# Designing a minibinder against a Streptomyces nucleotidyltransferase domain

A phenylalanine on a target helix, with leucines and a valine nearby, marks a hydrophobic patch in an otherwise largely polar site. The target is a polymerase beta nucleotidyltransferase domain-containing protein from Streptomyces, and the binder is a three-helix protein of 81 residues.

Target sequence: MPYVEQILDQVLTCCSVNLTEVQLHVFGSAIKPDNRQPKDVDILLVYREGNLSLAHDICDRIRSLVTYPPIDILALSLEEERETNFIEGVNAKRFWPSEDAAN

Starting binder: QSRLKNRKGKLSKKEKKYVKKVKKHFRKALKPLLEAKVINIEIRDEFGEDDEMYLAIKADLGEIQAVLEELKMDIYILEKL

This is the structural model for those sequences.
């Protein structure tokens, strides 16, 4: 534990069937070192080009199954992320695939 | 079957060029919206979660999110033509 890790584990459980198709990152107040219990959790979902419908289904599933704390999800394609550098801009931390598996 | 309803269909060269041009313009609109979202997140995170400013910026981020989702759906539809 900390609290945030438990919430992220719940998110992963909701999506287990389709997780090979996406990357998940956490950002915002949840990644601040002194914020033990953020009031919401910001998640970035990154998907392959052409998979927007799948990405939306995953986002909807997360929102319906992880109801507290509120989950704010943004979905970007790989190209949209590359063009905007959103991950770098908000210092998002990838939690799926795990860093060990992503190697 | 309609050429405009099926991205695997046989779009004419003109139709393919038009779809590509419109899609390019929609994708260009994504960048400034996402940059605004990044800046607003950075500012929001300077406030405590109970602060009036944090809550106001969070609401504005929700509006930006709704516009982004609509724009991305439009791009997705064009990708299917």
């Amino acid at each position: 534990m900390p609290y945030v890790e438990q919430i992220l584990d719940q998110v992963l459980t909701c999506c287990s069937v389709n997780l090979t198709e996406v990357q998940l990152h956490v950002f915002g107040s949840a990644i601040k070192p002194d914020n033990r219990q953020p009031k919401d959790v910001d998640i970035l979902l990154v998907y392959r080009e052409g998979n927007l419908s799948l990405a939306h289904d995953i986002c909807d599933r997360i929102r319906s199954l992880v109801t507290y704390p509120p989950i704010d999800i943004l979905a970007l394609s790989l190209e949209e992320e590359r063009e905007t550098n959103f991950i770098e801009g908000v210092n998002a931390k990838r939690f799926w695939p795990s860093e060990d598996a992503a190697n | 079957q309609s050429r405009l309803k099926n991205r695997k269909g046989k779009l004419s060269k003109k139709e393919k060029k038009y779809v590509k041009k419109v899609k390019k313009h929609f994708r260009k609109a994504l960048k400034p919206l996402l940059e605004a979202k990044v800046i607003n997140i950075e500012i929001r995170d300077e406030f405590g979660e109970d602060d009036e400013m944090y809550l106001a910026i969070k609401a504005d981020l929700g509006e930006i999110q709704a516009v982004l989702e609509e724009l991305k759906m439009d791009i997705y539809i064009l990708e299917k033509l």

Every structure and binding effect here is computed rather than measured. Each variant makes one substitution in the best design so far, initially the starting binder.

## 1. K72A

Binder K72, on helix 3, hydrogen-bonds to target Y47 and the A75 backbone, rests against L52 and forms a salt bridge with E80. Is predicted binding enhanced by K72A?

Result: No, it is greatly diminished, and K72 stays. No reliable bound arrangement emerges, probably because alanine has neither the reach nor the charge to hold these partners together.

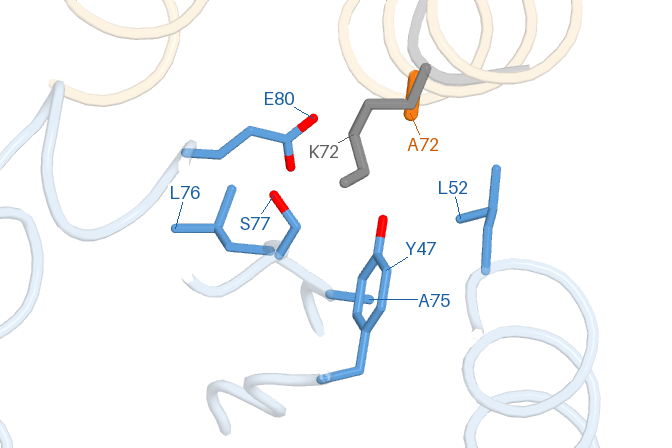
K72A, with the old side chain in gray, the new in orange, and target residues including Y47, L52, A75 and E80 in blue. Each close-up shows one of several predicted models, with close polar atoms joined by dashes; the discussion ignores those that don't recur across predictions.

## 2. K5A

Binder K5, on helix 1, has no lasting contact with the target. How should K5A rank against the best design so far?

Result: Level with it in predicted binding, so it is not kept. Alanine makes no lasting contact either, suggesting that this position lies outside the interface.

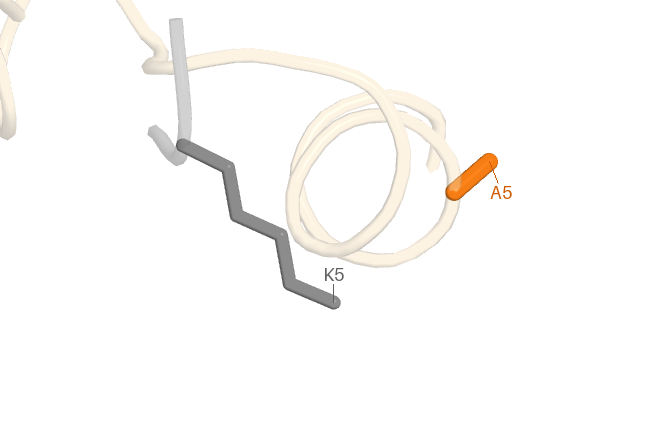
K5A, with the old binder overlaid on the new pose and no target residue near enough to draw.

## 3. L34M

Binder L34, on helix 2, sits against target L76 and T84. Is L34M expected to outperform the best design so far?

Result: No, it underperforms and is dropped. Methionine keeps both partners and also reaches target L74 and F86, so lost contacts are not the explanation. Its flexible chain may fit less well than branched leucine.

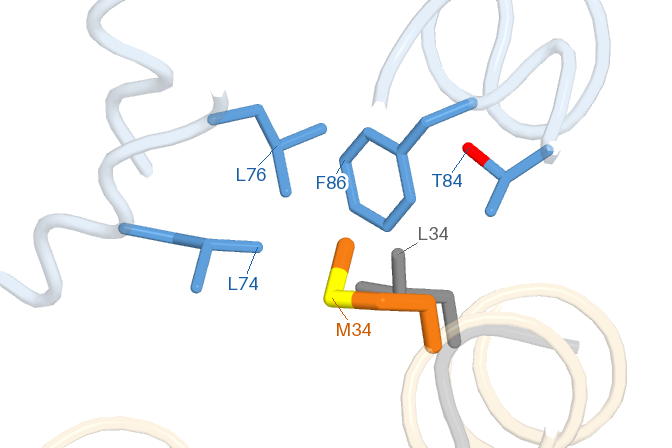
L34M with target L74, L76, T84 and F86.

## 4. R44M

Binder R44, on helix 2, forms a salt bridge with target D42. Does R44M improve or worsen predicted binding?

Result: It worsens it, and R44 stays. Methionine finds no stable partner, while binder I41 loses target F86 and binder D45 loses target G28. The charge pair may help seat the helix.

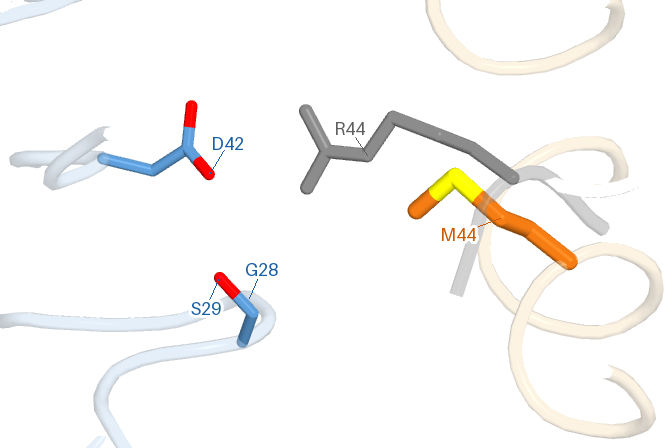
R44M with target G28, S29 and D42.

## 5. K80A

Binder K80, near the end of helix 3, makes no persistent target contact. Is computed binding enhanced by K80A?

Result: No, it is essentially unaltered, and K80 stays. Alanine is equally unengaged, so this charge seems dispensable.

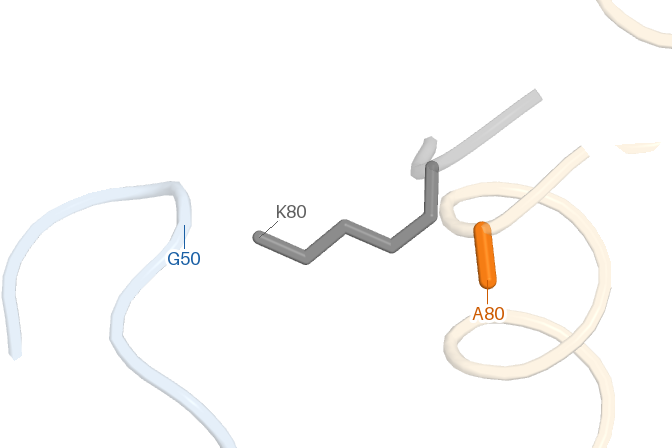
K80A with target G50.

## 6. M73E

Binder M73, on helix 3, only grazes target L52 and H56. Where should M73E rank against the best design so far?

Result: Level with it in the prediction, so it is not adopted. Glutamate grazes the same residues, and its charge can probably stay in water at the interface rim.

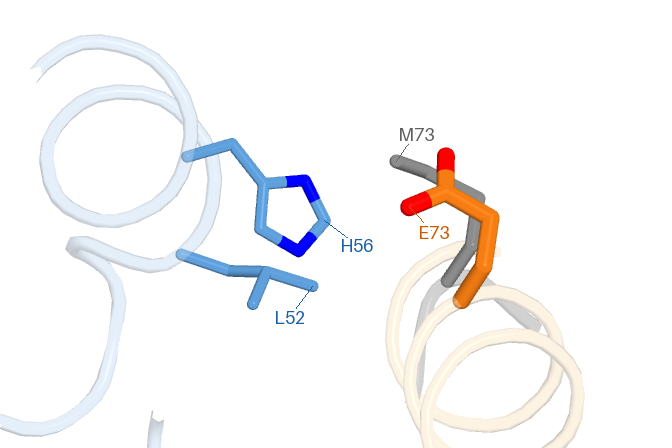
M73E with target L52 and H56.

## 7. L68K

Binder L68, on helix 3, makes only slight contact with target L74. Does L68K outperform the best design so far in modelled binding?

Result: No, it underperforms badly and is discarded. The binder has no dependable placement on the target. So slight a contact does not explain this, but lysine may bury a charge among hydrophobic groups or disturb the binder's own packing.

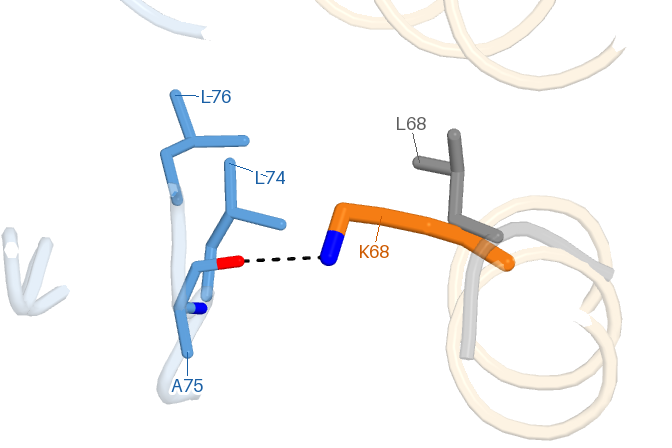
L68K with target L74, A75 and L76.

## 8. K72Y

Binder K72 links target Y47, L52, A75 and E80. Does K72Y improve or worsen predicted binding?

Result: It worsens it greatly, and K72 stays. As with alanine, no convincing complex appears. With both a small and a bulky neutral residue failing, the site seems to need lysine's slender chain and positive tip.

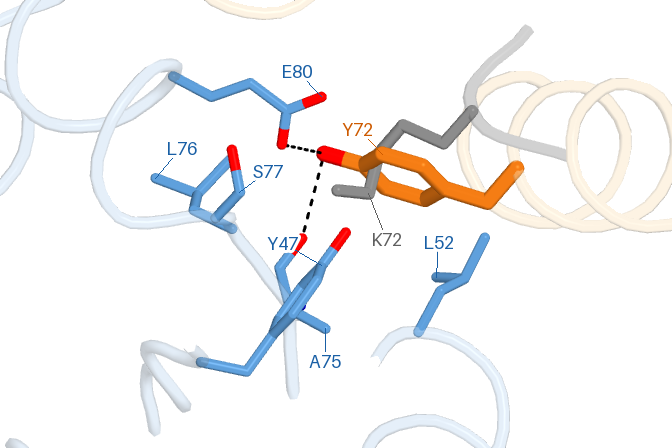
K72Y with target Y47, L52, A75 and E80.

## 9. Y76Q

Binder Y76, on helix 3, leans on target L52. Is binding expected to be enhanced by Y76Q?

Result: No, it is essentially unaltered, and Y76 stays. Glutamine still meets target L52, although binder D45 loses target G28. The aromatic ring appears unnecessary.

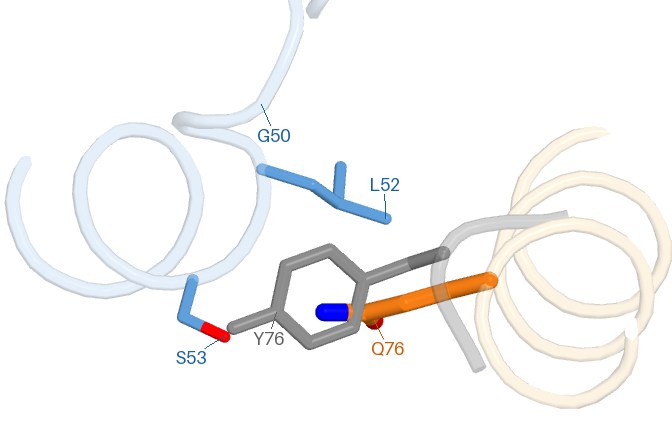
Y76Q with target G50, L52 and S53.

## 10. L30Y

Binder L30, on helix 2, lies against target E80. How should L30Y rank against the best design so far?

Result: Below it in predicted binding, so it is dropped. Tyrosine touches target L76 as well as E80. These contacts do not account for the decline, though the larger ring may crowd the spot.

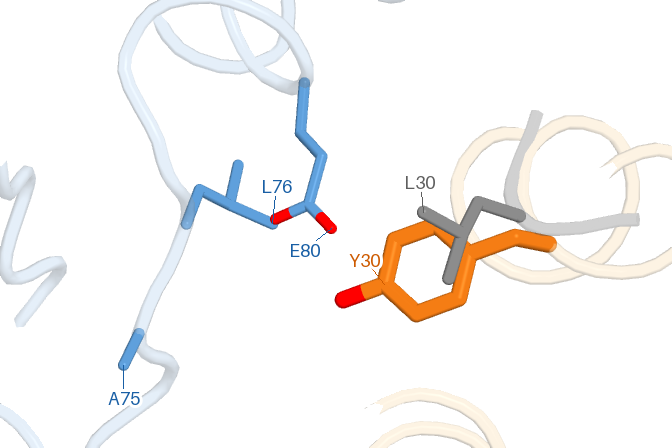
L30Y with target A75, L76 and E80.

## 11. V38I

Binder V38, on helix 2, nestles against target F86, G89 and V90. Is V38I predicted to outperform the best design so far?

Result: Yes, by a wide margin, and it is carried forward. Isoleucine meets the same residues, and its extra carbon probably fills the hydrophobic patch better while keeping valine's branching. Elsewhere, binder E49 gains packing against target S29, and binder K37 loses target F86.

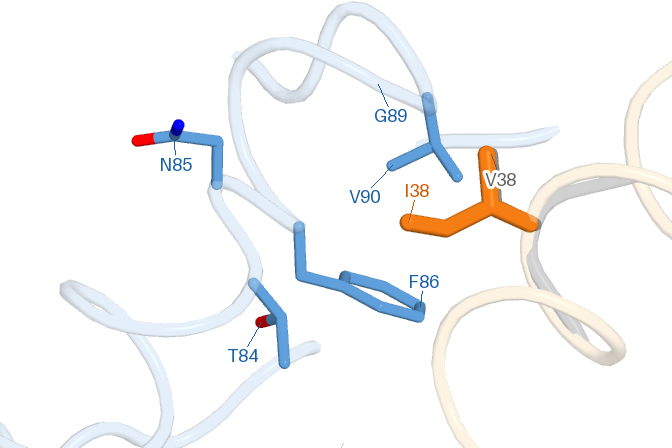
V38I with target F86, G89 and V90.

## 12. K37F

Binder K37, on helix 2, now rests only on target L74. Does K37F improve or worsen computed binding?

Result: It improves it and joins V38I in the best design so far. Phenylalanine contacts both target L74 and F86, although binder I41 loses F86. An aromatic ring likely suits this nonpolar surface better than a charged chain.

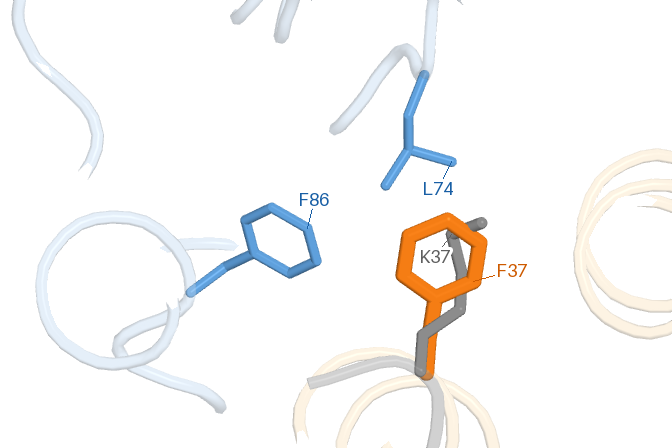
K37F with target L74 and F86.

## 13. F47Y

Binder F47, in the loop after helix 2, brushes target K32. Is predicted binding enhanced by F47Y?

Result: No, it is essentially unaltered, and F47 stays. Tyrosine's contact is just as faint, and its hydroxyl apparently finds no useful partner.

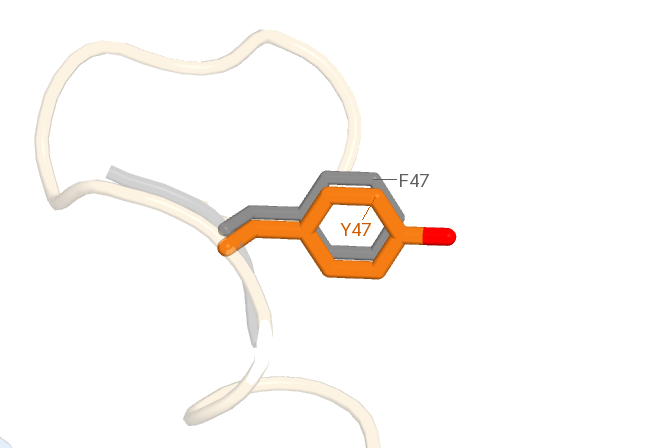
F47Y, with no target residue near enough to draw.

## 14. D45E

Binder D45, on helix 2, fits against target G28 and K32 and makes a backbone hydrogen bond to K32. Where should D45E rank against the best design so far?

Result: Below it in predicted binding, so D45 stays. Glutamate touches target K32 and forms a salt bridge with it, but loses G28 and the hydrogen bond. Binder F37 loses target L74 and F86. Binder E49 stops packing against target S29 and pairs with the binder's own K23 and R27, while R27 meets target E80. The longer side chain may shift the helix, costing more than the new bridge returns.

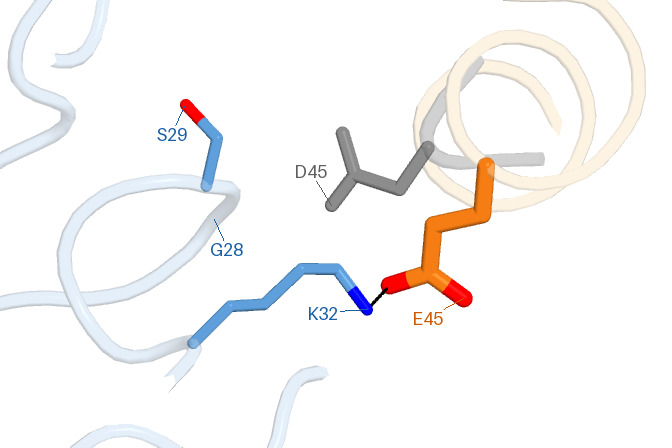
D45E with target G28, S29 and K32.

## 15. D45K

Binder D45 still adjoins target G28 and K32. Is D45K expected to outperform the best design so far?

Result: No, it underperforms and is dropped. Lysine holds no target contact, binder F37 loses target L74 and F86, and binder I41 loses target V90. New contacts, from binder R27 to target E79 and E80 and from binder R44 to target D40, do not compensate. Longer residues of either charge fare worse, suggesting that aspartate's compactness matters.

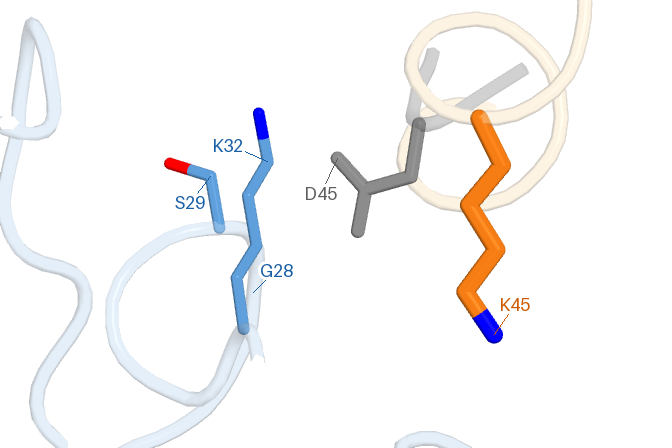
D45K with target G28, S29 and K32.

## 16. K31Q

Binder K31, on helix 2, now only skims target E83 and T84. Does K31Q improve or worsen predicted binding?

Result: Neither; it looks neutral and is not kept. Glutamine skims the same residues, and binder R27 gains a salt bridge with target E79. The charge at position 31 seems to add little.

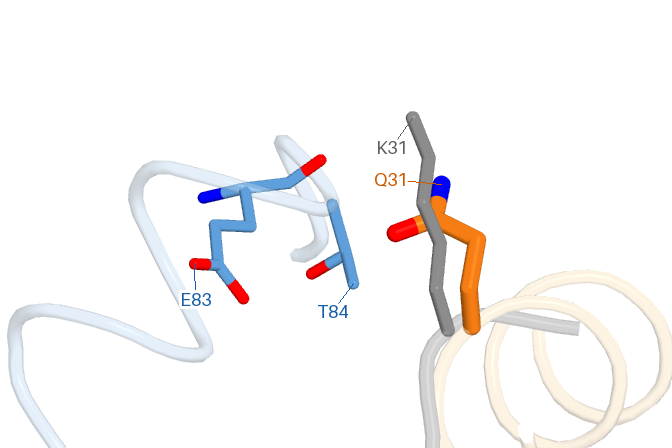
K31Q with target E83 and T84.

## 17. K72A

With I38 and F37 in the binder, K72 retains its contacts with target Y47, L52, A75 and E80, now also packing against E80. Is modelled binding enhanced by K72A in this setting?

Result: No, it is diminished, and K72 stays. Alanine scarcely reaches target L52 and E80, while binder M73 settles against L52. The loss is milder than in variant 1, perhaps because the improved hydrophobic patch holds the complex in place.

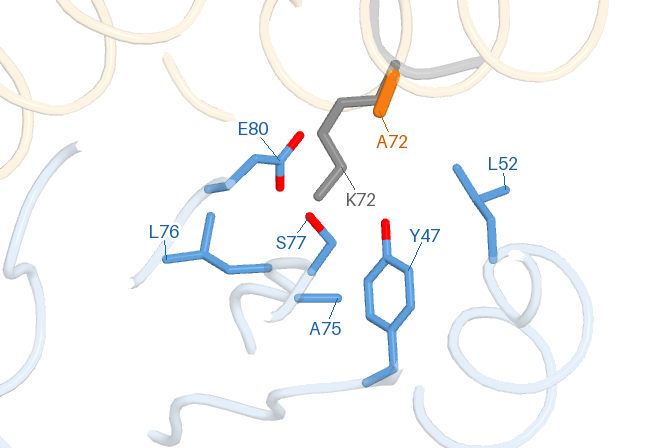
K72A with target Y47, L52, A75 and E80.

## 18. Y54N

Binder Y54, on helix 3, hydrogen-bonds to target S29 and D40. How should Y54N rank against the best design so far?

Result: Far below it in predicted binding, so Y54 stays. Asparagine makes no lasting target contact, and binder E49 loses its hold on target S29 and N35. Asparagine is probably too short to support this polar network.

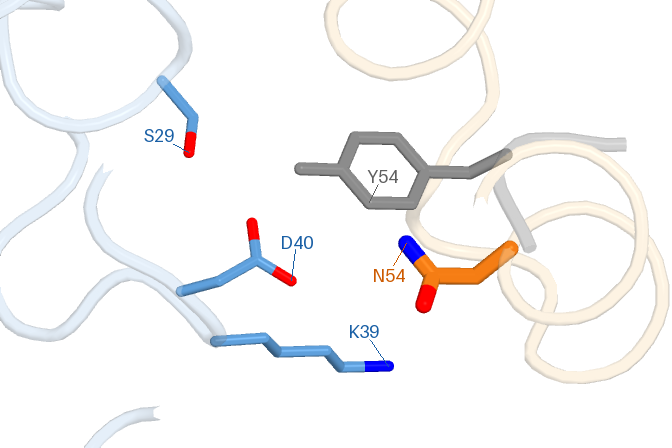
Y54N with target S29, K39 and D40.

## The final design

The overall best design carries V38I and K37F and is predicted to bind far better than the start, with a confidently modelled interface.

Final binder: QSRLKNRKGKLSKKEKKYVKKVKKHFRKALKPLLEAFIINIEIRDEFGEDDEMYLAIKADLGEIQAVLEELKMDIYILEKL

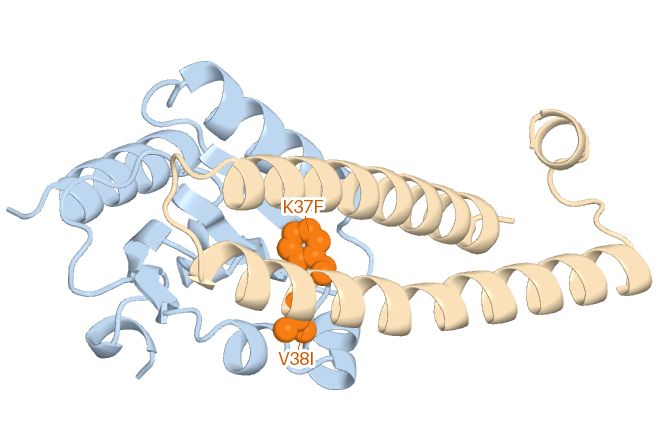
The final complex, with the target in pale blue, the binder in pale orange and the substituted side chains F37 and I38 as orange spheres.

## What this target wants

The predictions favor well-fitted hydrophobic side chains on helix 2 against target L74, L76, F86 and V90: isoleucine at binder position 38, phenylalanine at 37 and leucine at 34. Around that patch they favor polar groups of particular reach: lysine at 72 for target Y47, A75 and E80, tyrosine at 54 for target S29 and D40, arginine at 44 for target D42, and a short aspartate at 45.

They disfavor removing those polar anchors, lengthening residue 45 or placing lysine at 68. Methionine at 34 and tyrosine at 30 also fare worse, despite touching more of the target. Binder positions 5, 31, 47, 73, 76 and 80 tolerate the substitutions tried, with no predicted gain.